# Changing a nanobody against a mycobacterial alpha/beta hydrolase

A tryptophan ends the target's chain, and its broad aromatic ring forms part of the binding site, along with a second tryptophan, several arginines and a mixture of loops, helices and strands. The target is an alpha/beta hydrolase from Mycobacteriaceae, possibly a single domain of it, and the binder is a 117-residue nanobody. Every structure, gain, loss and tie described here is computed rather than measured.

Target sequence: MTALIPNPEVHLASRRAPIIDELLAMPTVSGPNQGPVVVIAGARRDFTAYSALSRRLHTALFRTVFIAVNRRLRMSSRSVIGLLDALDIRWALLVGGRSGGQMAWTLAATEQQRFSGLVAVDCGHPRVPDVTGVVRDNDCPPVRINTTMLVAGPEGHAVARASGRHVYGDFRVAQLVGGRNSRESTAQLATEIVVRAFAW

Starting nanobody: QVQLVESGGGLVQSGDSLRLSCTASGRGLIIVLMGWYRQAPGKRRELVADISFNGLTSYADSVKGRFTISRDNTKDTVYLQMNSLKPEDTAVYYCNAATALTNPSYWGKGTQVTVSS

The two are predicted to dock like this:
Amino acid sequence: MTALIPNPEVHLASRRAPIIDELLAMPTVSGPNQGPVVVIAGARRDFTAYSALSRRLHTALFRTVFIAVNRRLRMSSRSVIGLLDALDIRWALLVGGRSGGQMAWTLAATEQQRFSGLVAVDCGHPRVPDVTGVVRDNDCPPVRINTTMLVAGPEGHAVARASGRHVYGDFRVAQLVGGRNSRESTAQLATEIVVRAFAW
Amino acid sequence: QVQLVESGGGLVQSGDSLRLSCTASGRGLIIVLMGWYRQAPGKRRELVADISFNGLTSYADSVKGRFTISRDNTKDTVYLQMNSLKPEDTAVYYCNAATALTNPSYWGKGTQVTVSS
Repeated sequence: MTALIPNPEVHLASRRAPIIDELLAMPTVSGPNQGPVVVIAGARRDFTAYSALSRRLHTALFRTVFIAVNRRLRMSSRSVIGLLDALDIRWALLVGGRSGGQMAWTLAATEQQRFSGLVAVDCGHPRVPDVTGVVRDNDCPPVRINTTMLVAGPEGHAVARASGRHVYGDFRVAQLVGGRNSRESTAQLATEIVVRAFAW
Repeated sequence: QVQLVESGGGLVQSGDSLRLSCTASGRGLIIVLMGWYRQAPGKRRELVADISFNGLTSYADSVKGRFTISRDNTKDTVYLQMNSLKPEDTAVYYCNAATALTNPSYWGKGTQVTVSS
């Protein structure tokens, strides 16, 4: 009966390498165990704000996956896709803000077949100088999926205008209402995510 | 419910080509992503290639330049053109399809590809 023939040596060798990557980049998965998915990239320090967003998305029957940005070991876009494959998540709406913005934009540019769209909160394309003048990745490819940027102030709108040159899909820019991480901006973000997830 | 039917597998010699196809059918569902995974004995299932409804593709490094994925949206059919086949490509090849509303995705039953030296 061949169904009972595991190969421990092959399993152990494969398990060692993927387990190390998975442990360093363990996602937080919550919400329904089936249905549409939102993948959220952000710094661990922002997890409380993402929990509030996640609760709103769970009410809309979205499953949420939070991936923490790790400066010490930069998780590659391919490693992110490997984690999503292990969760049997083949299609998702991608969200990133502030510290998670570079990961989200890079995923959108390099693994774009896996995402219905991108919602970027107060962060622009990595080729574009941010509000402090920093270019995060001068080699980041254009994004071909539909993208929404939520921004504040004239500097944020300038970054969005420049970022639009690197988006070949539908590109929408909206002004953040209320303060960052406020109840109002969280509700706005949840709405923009739901709209983008189904407007692909 | 989406049903997937694969075809095109078989036994070939090293250096040969094969073309796999997979047709998805379902009750009015839009298939946003289709792709091919493979599993050799004793190994984990791995992505070979996938393609979104608007033609965006991805390939495993081991097959880049040799395999080409394409899609006919009018037939909900995905194709995998496999050129310059090697014995290492021997595996069961599985079709996968996803809709915007499903998690988990849908899997075909698989088709055997065997590449002899």

Numbering is sequential along each chain and follows no antibody scheme.

In the starting model, the nanobody's Val32 (CDR1) and Phe53 (CDR2) lie against the target's Trp91 and Trp200. Binder Leu33, Tyr37 and Ala98 meet target Arg90, while much of CDR2 gathers around target Gln113. In CDR3, Pro104 and Ser105 engage target Asp88, and framework Asp61 forms a salt bridge with target Arg78. Each mutant is built on the working design, the best so far, and compared with it. All changes are in the nanobody.

## 1. Ile30→Arg

Ile30→Arg is favored by the calculation. The CDR1 isoleucine only grazes target Trp200, whereas arginine rests against it. A long side chain with a flat, charged tip suits an aromatic ring, which may explain the gain. Binder Lys64 also loses its close approach to the like-charged target Arg78, so the benefit need not be entirely local. This mutant becomes the working design.

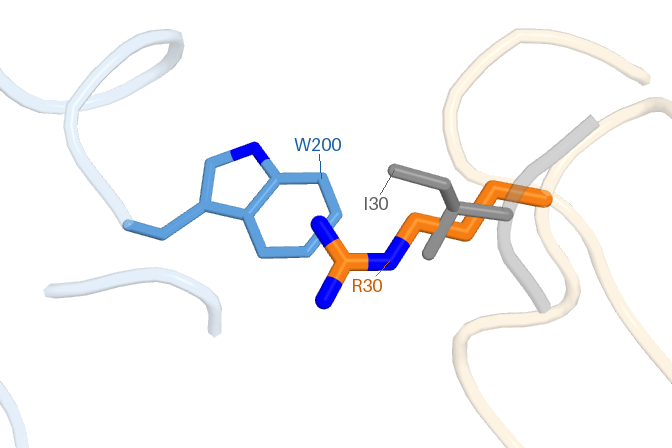
Ile30→Arg beside target Trp200, with the old side chain in gray, the new one in orange and the target in blue. Throughout, dashed lines are the polar contacts of just the one model drawn; some don't hold up in repeat predictions, and the text doesn't count them.

## 2. Leu33→Ser

With Leu33→Ser, predicted affinity is far lower. The CDR1 leucine lies against target Arg90, and with serine the complex can no longer be modelled reliably. Arginine has a hydrocarbon stem and a flat face that a nonpolar neighbor can cover, and serine is probably too small and polar to do so. Leu33 stays.

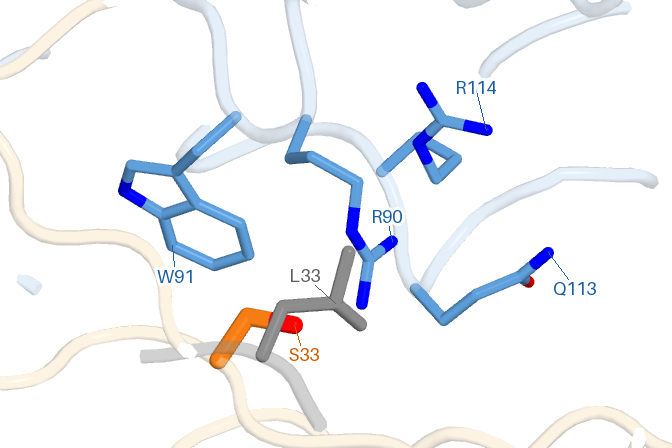
Leu33→Ser with target Arg90, Trp91, Gln113 and Arg114.

## 3. Leu33→Glu

Leu33→Glu ranks far worse. An acid could in principle pair with target Arg90, but no dependable binding arrangement emerges. Together with the serine result, this suggests that the position needs nonpolar bulk more than an opposite charge. Leucine is kept.

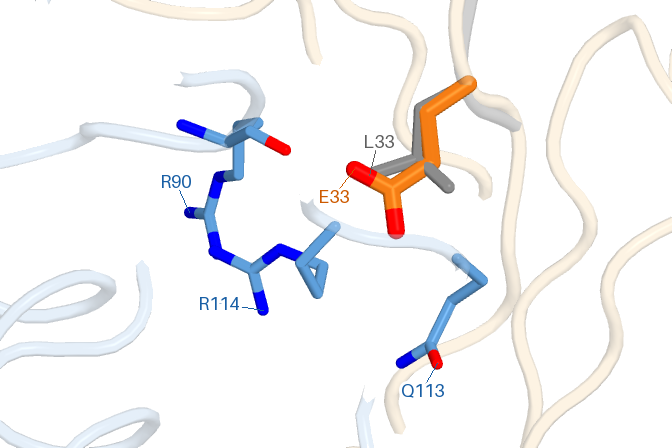
Leu33→Glu, laid onto the earlier design's pose, with target Arg90, Gln113 and Arg114.

## 4. Asn103→Arg

The calculation strongly disfavors Asn103→Arg. This CDR3 asparagine hydrogen-bonds to target Gln34 through its backbone, and the mutant's placement on the target is uncertain. Arginine has the same backbone atoms, so the lost bond is not an explanation in itself. The long, charged side chain may be hard to accommodate where the loop meets the target. Asn103 remains.

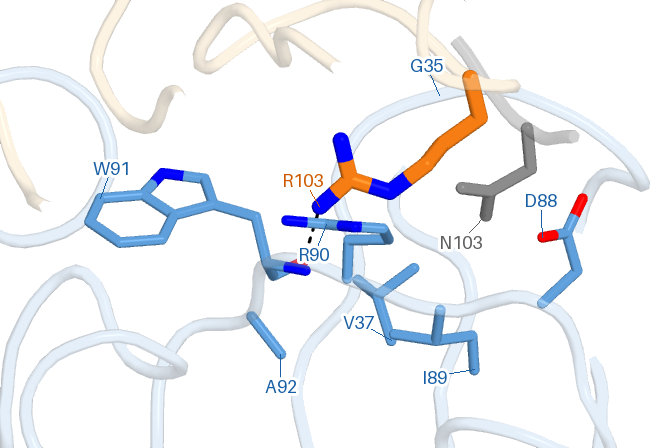
Asn103→Arg with target Gly35, Val37, Asp88, Ile89, Arg90, Trp91 and Ala92.

## 5. Asp50→Thr + Leu56→Ala

Asp50→Thr + Leu56→Ala is predicted to be very harmful. In the working design's CDR2, Asp50 touches and hydrogen-bonds to target Gln113, while Leu56 spans target Gln112, Gln113 and Arg144. The mutant yields no trustworthy complex. Losing a carboxylate and most of a nonpolar side chain plausibly undermines this patch, but the blame cannot be divided between them. Neither change is kept.

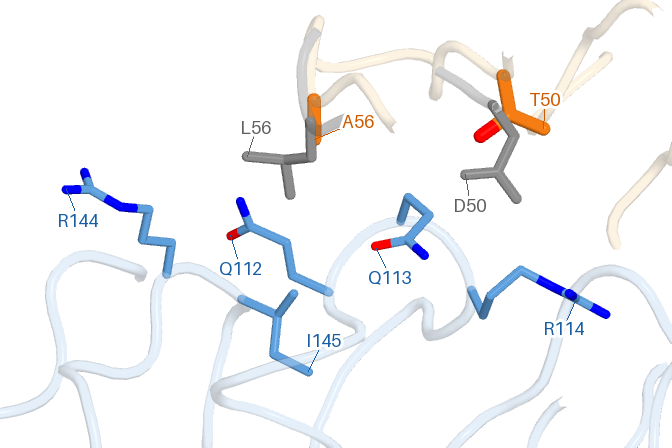
Asp50→Thr + Leu56→Ala with target Gln112, Gln113, Arg114, Arg144 and Ile145.

## 6. Pro104→Lys

Pro104→Lys ranks worse. The CDR3 proline brushes target Gln34 and Asp88, while lysine finds no lasting partner despite the nearby acid. Binder Leu101 gains contact with target Phe198, and binder Asn103 hydrogen-bonds to the backbone of target Trp91, but binder Ser105 loses its backbone hydrogen bond to Asp88. Proline may help shape the loop for that bond, and the new contacts apparently fall short of replacing it here. The working design is unchanged.

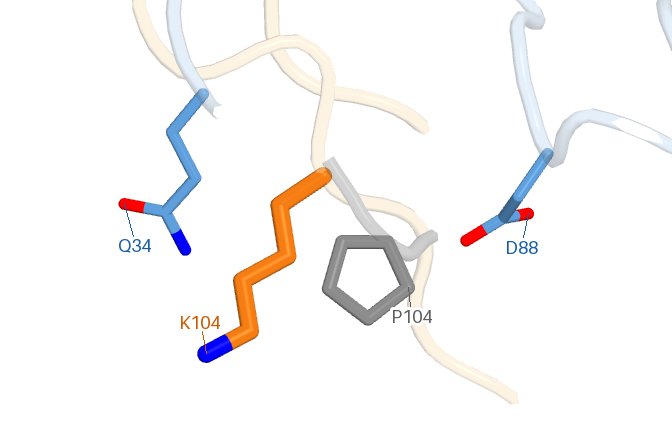
Pro104→Lys with target Gln34 and Asp88.

## 7. Tyr59→Met

Tyr59→Met is predicted to be harmless, with no clear benefit. Neither side chain at this CDR2 position keeps in contact with the target, which fits the neutral result. Tyr59 is retained.

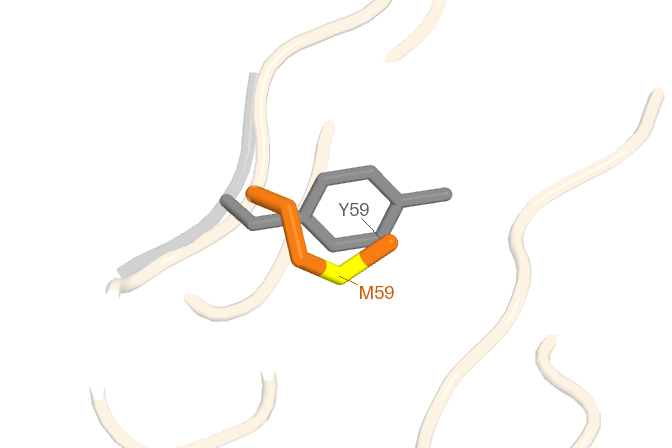
Tyr59→Met, with no target residue close enough to be drawn.

## 8. Leu101→Lys

Predicted affinity is lower with Leu101→Lys. The CDR3 leucine sits against target Pro36, whereas lysine only skims the neighboring Gly35. A proline ring offers a nonpolar surface and no partner for a charge, so leucine is probably the better match. It stays.

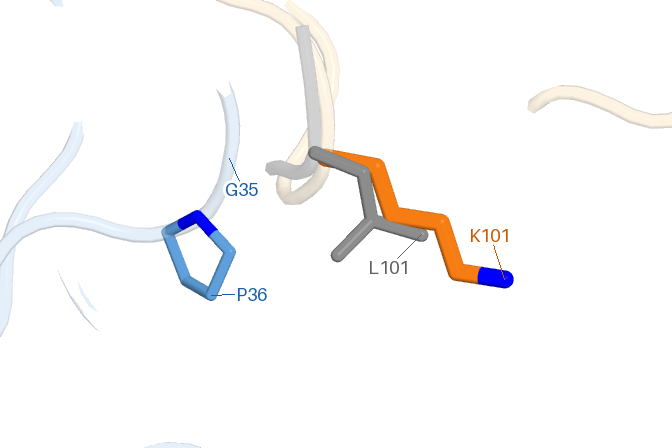
Leu101→Lys with target Gly35 and Pro36.

## 9. Leu101→Gly

Leu101→Gly is disfavored by the calculation. Without a side chain, the residue makes only glancing contact with target Gly35 and Pro36. Since lysine and glycine both give up the close fit to Pro36, lost nonpolar contact is the simplest shared explanation, though glycine may also loosen the loop. Leucine is kept again.

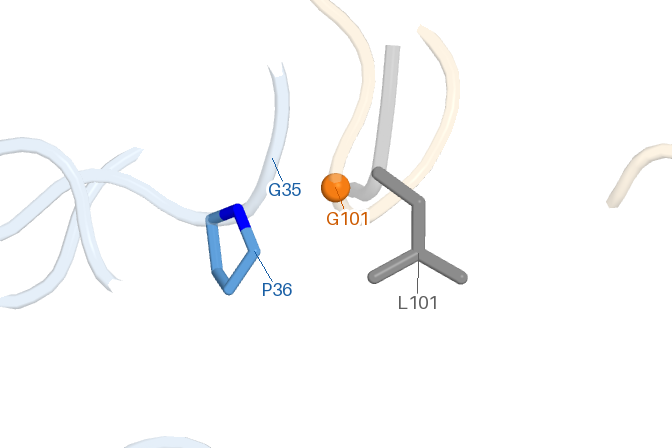
Leu101→Gly with target Gly35 and Pro36.

## 10. Leu33→Trp + Leu56→Phe

Leu33→Trp + Leu56→Phe is predicted to be helpful. Trp33 keeps the contact with target Arg90 and also reaches Arg114. Phe56 keeps target Gln112, Gln113 and Arg144 and adds Ile145. Aromatic faces suit the flat ends of arginine and glutamine, and both rings preserve the nonpolar character of the leucines while covering more surface.

Elsewhere, binder Ser58 gains a hydrogen bond to target Gln113, binder Asn96 gains one to Arg90, and binder Leu101 meets Phe198. Neither change is tested alone, so the credit belongs to the pair. Both enter the working design.

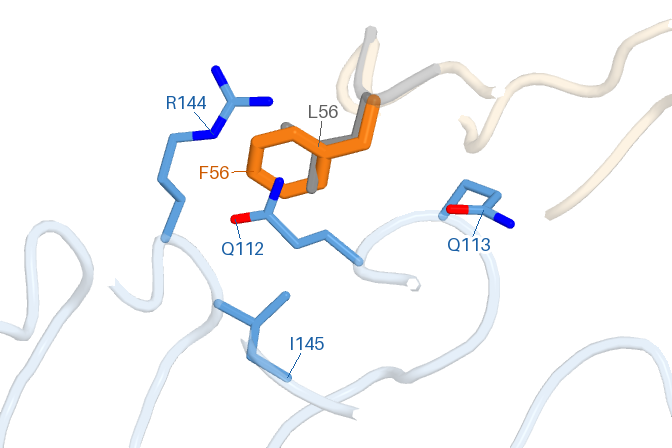
Leu56→Phe with target Gln112, Gln113, Arg144 and Ile145.

## 11. Phe53→Leu + Asn103→Asp

Phe53→Leu + Asn103→Asp ranks far worse, and the model no longer settles on a credible complex. Before the changes, Phe53 lies against both target tryptophans, and Asn103 lightly touches target Asn33 to Gly35, Arg63 and Leu87 to Ile89. Aspartate would put a negative charge near Asp88, and leucine could fit the tryptophans less well. Position 103 may dislike charge of either sign, given the arginine result, but this pair cannot establish that. Both changes are dropped.

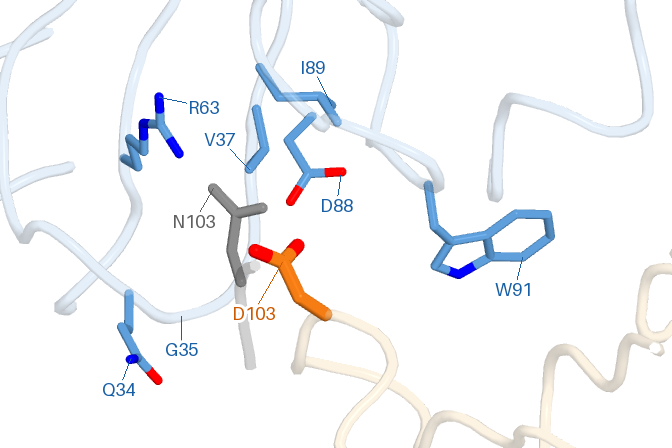
Asn103→Asp with target Gln34, Gly35, Val37, Arg63, Asp88, Ile89 and Trp91.

## 12. Asp50→Gly

Asp50→Gly is predicted to be harmful. Aspartate rests against target Gln113, and glycine has no lasting contact. Binder Tyr37 gains a hydrogen bond to target Asp85, while binder Leu101 loses Phe198, hinting at a wider shift. The side chain probably helps seat CDR2 on Gln113, in keeping with the earlier threonine-containing mutant. Asp50 stays.

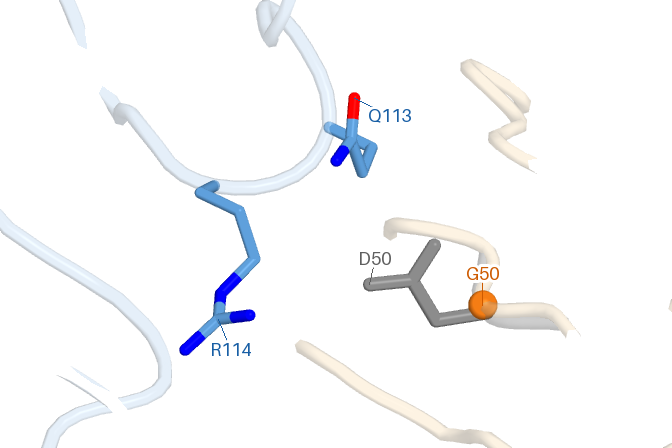
Asp50→Gly with target Gln113 and Arg114.

## 13. Phe53→Ile

Predicted affinity is higher with Phe53→Ile. Isoleucine meets the same target residues as phenylalanine, Trp91 and Trp200, so the contacts do not explain the gain. Its compact, branched shape may fit the two rings better. An aromatic residue is evidently not required here, although that does not clear leucine in mutant 11. Ile53 joins the working design.

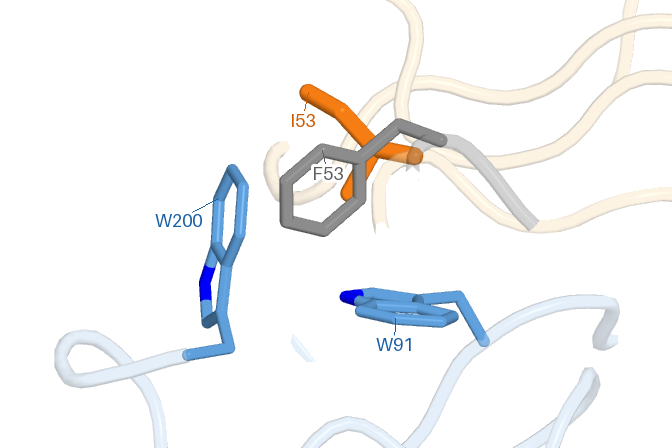
Phe53→Ile with target Trp91 and Trp200.

## 14. Pro104→Lys

On the updated working design, Pro104→Lys ranks about the same. Proline now sits against target Asp88, whereas lysine just reaches Gln34, and binder Ser105 again loses its backbone hydrogen bond to Asp88. This time binder Thr102 forms a backbone-to-backbone hydrogen bond with target Gly35, and binder Asn103 contacts Val37 and hydrogen-bonds to the backbone of Arg90. These gains may offset the loss better than those in mutant 6, showing how a change can depend on its background. Pro104 is retained.

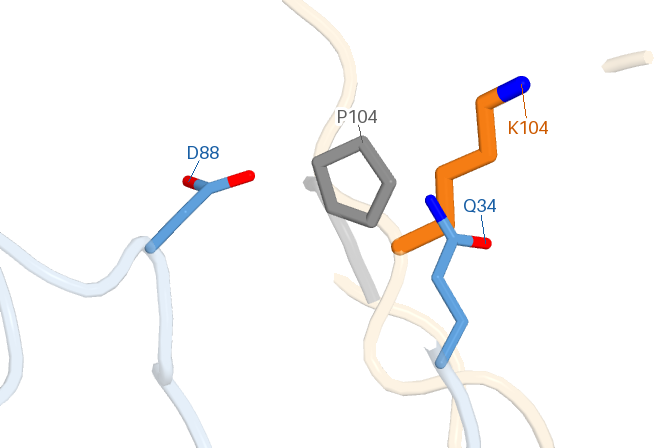
Pro104→Lys with target Gln34 and Asp88.

## 15. Val32→Trp + Asn54→Pro

Val32→Trp + Asn54→Pro is strongly disfavored by the calculation. Val32 fits against target Trp91 and Trp200, and CDR2's Asn54 lightly touches both, but the mutant cannot be placed with confidence. A third tryptophan could crowd this patch, and proline could bend CDR2 out of shape. Either or both may be responsible, and neither is kept.

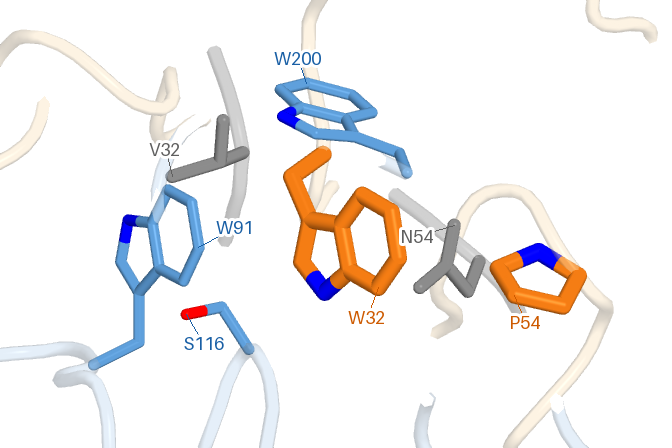
Val32→Trp + Asn54→Pro with target Trp91, Ser116 and Trp200.

## 16. Ala100→Met

Ala100→Met leaves predicted affinity essentially unchanged. The CDR3 alanine grazes target Gly35, Pro36 and Trp91, while methionine reaches Phe198 and Trp200, and binder Leu101 gains contact with Gly35. The added contact brings no clear benefit, perhaps because holding a flexible side chain in place has a cost. Ala100 stays.

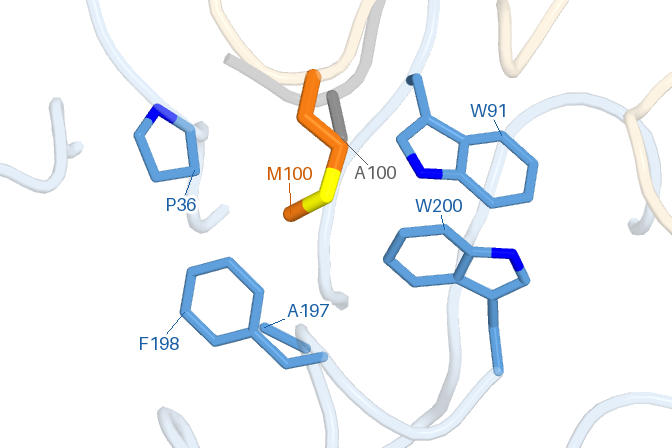
Ala100→Met with target Pro36, Trp91, Ala197, Phe198 and Trp200.

## The final design

The best design is mutant 13, carrying Ile30→Arg + Leu33→Trp + Phe53→Ile + Leu56→Phe. It ranks far better than the starting nanobody, and its interface is predicted with confidence.

Final nanobody: QVQLVESGGGLVQSGDSLRLSCTASGRGLRIVWMGWYRQAPGKRRELVADISINGFTSYADSVKGRFTISRDNTKDTVYLQMNSLKPEDTAVYYCNAATALTNPSYWGKGTQVTVSS

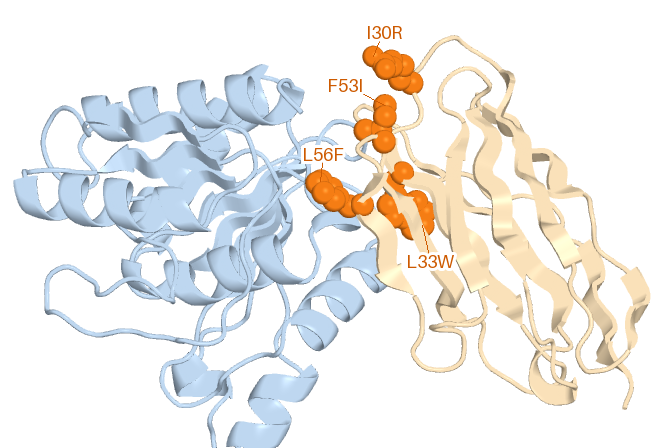
The whole final complex, with the target in pale blue, the binder in pale orange and the side chains that differ from the start as orange spheres.

## What this target wants from a binder

At target Trp91 and Trp200, the predictions favor compact nonpolar side chains, supplied by binder Val32 and Ile53. Nearby Arg30 is also favored, although its contact with Trp200 is not among the final model's main ones.

Around target Arg90 and Arg114, they favor nonpolar bulk at binder position 33, with hydrogen bonds to Arg90 from Tyr37 and Asn96. The patch around target Gln113 is served by binder Asp50, Ser52, Ser58 and a large nonpolar residue at 56. Aromatic rings at 33 and 56 are favored as a pair.

In CDR3, the calculation prefers leucine at 101 against target Pro36 and Phe198, and supports keeping Asn103. Binder Pro104 and Ser105 hold target Asp88, though the proline is replaceable in one background. The salt bridge from binder Asp61 to target Arg78 persists but is untested.

The predictions argue against serine or glutamate at 33, glycine at 50, lysine or glycine at 101, and arginine at 103. They also disfavor Thr50 with Ala56, Leu53 with Asp103, and Trp32 with Pro54. Overall, they favor well-fitted nonpolar surfaces supported by hydrogen bonds, and an opposite charge near Arg90 or Asp88 is not enough to bring a gain.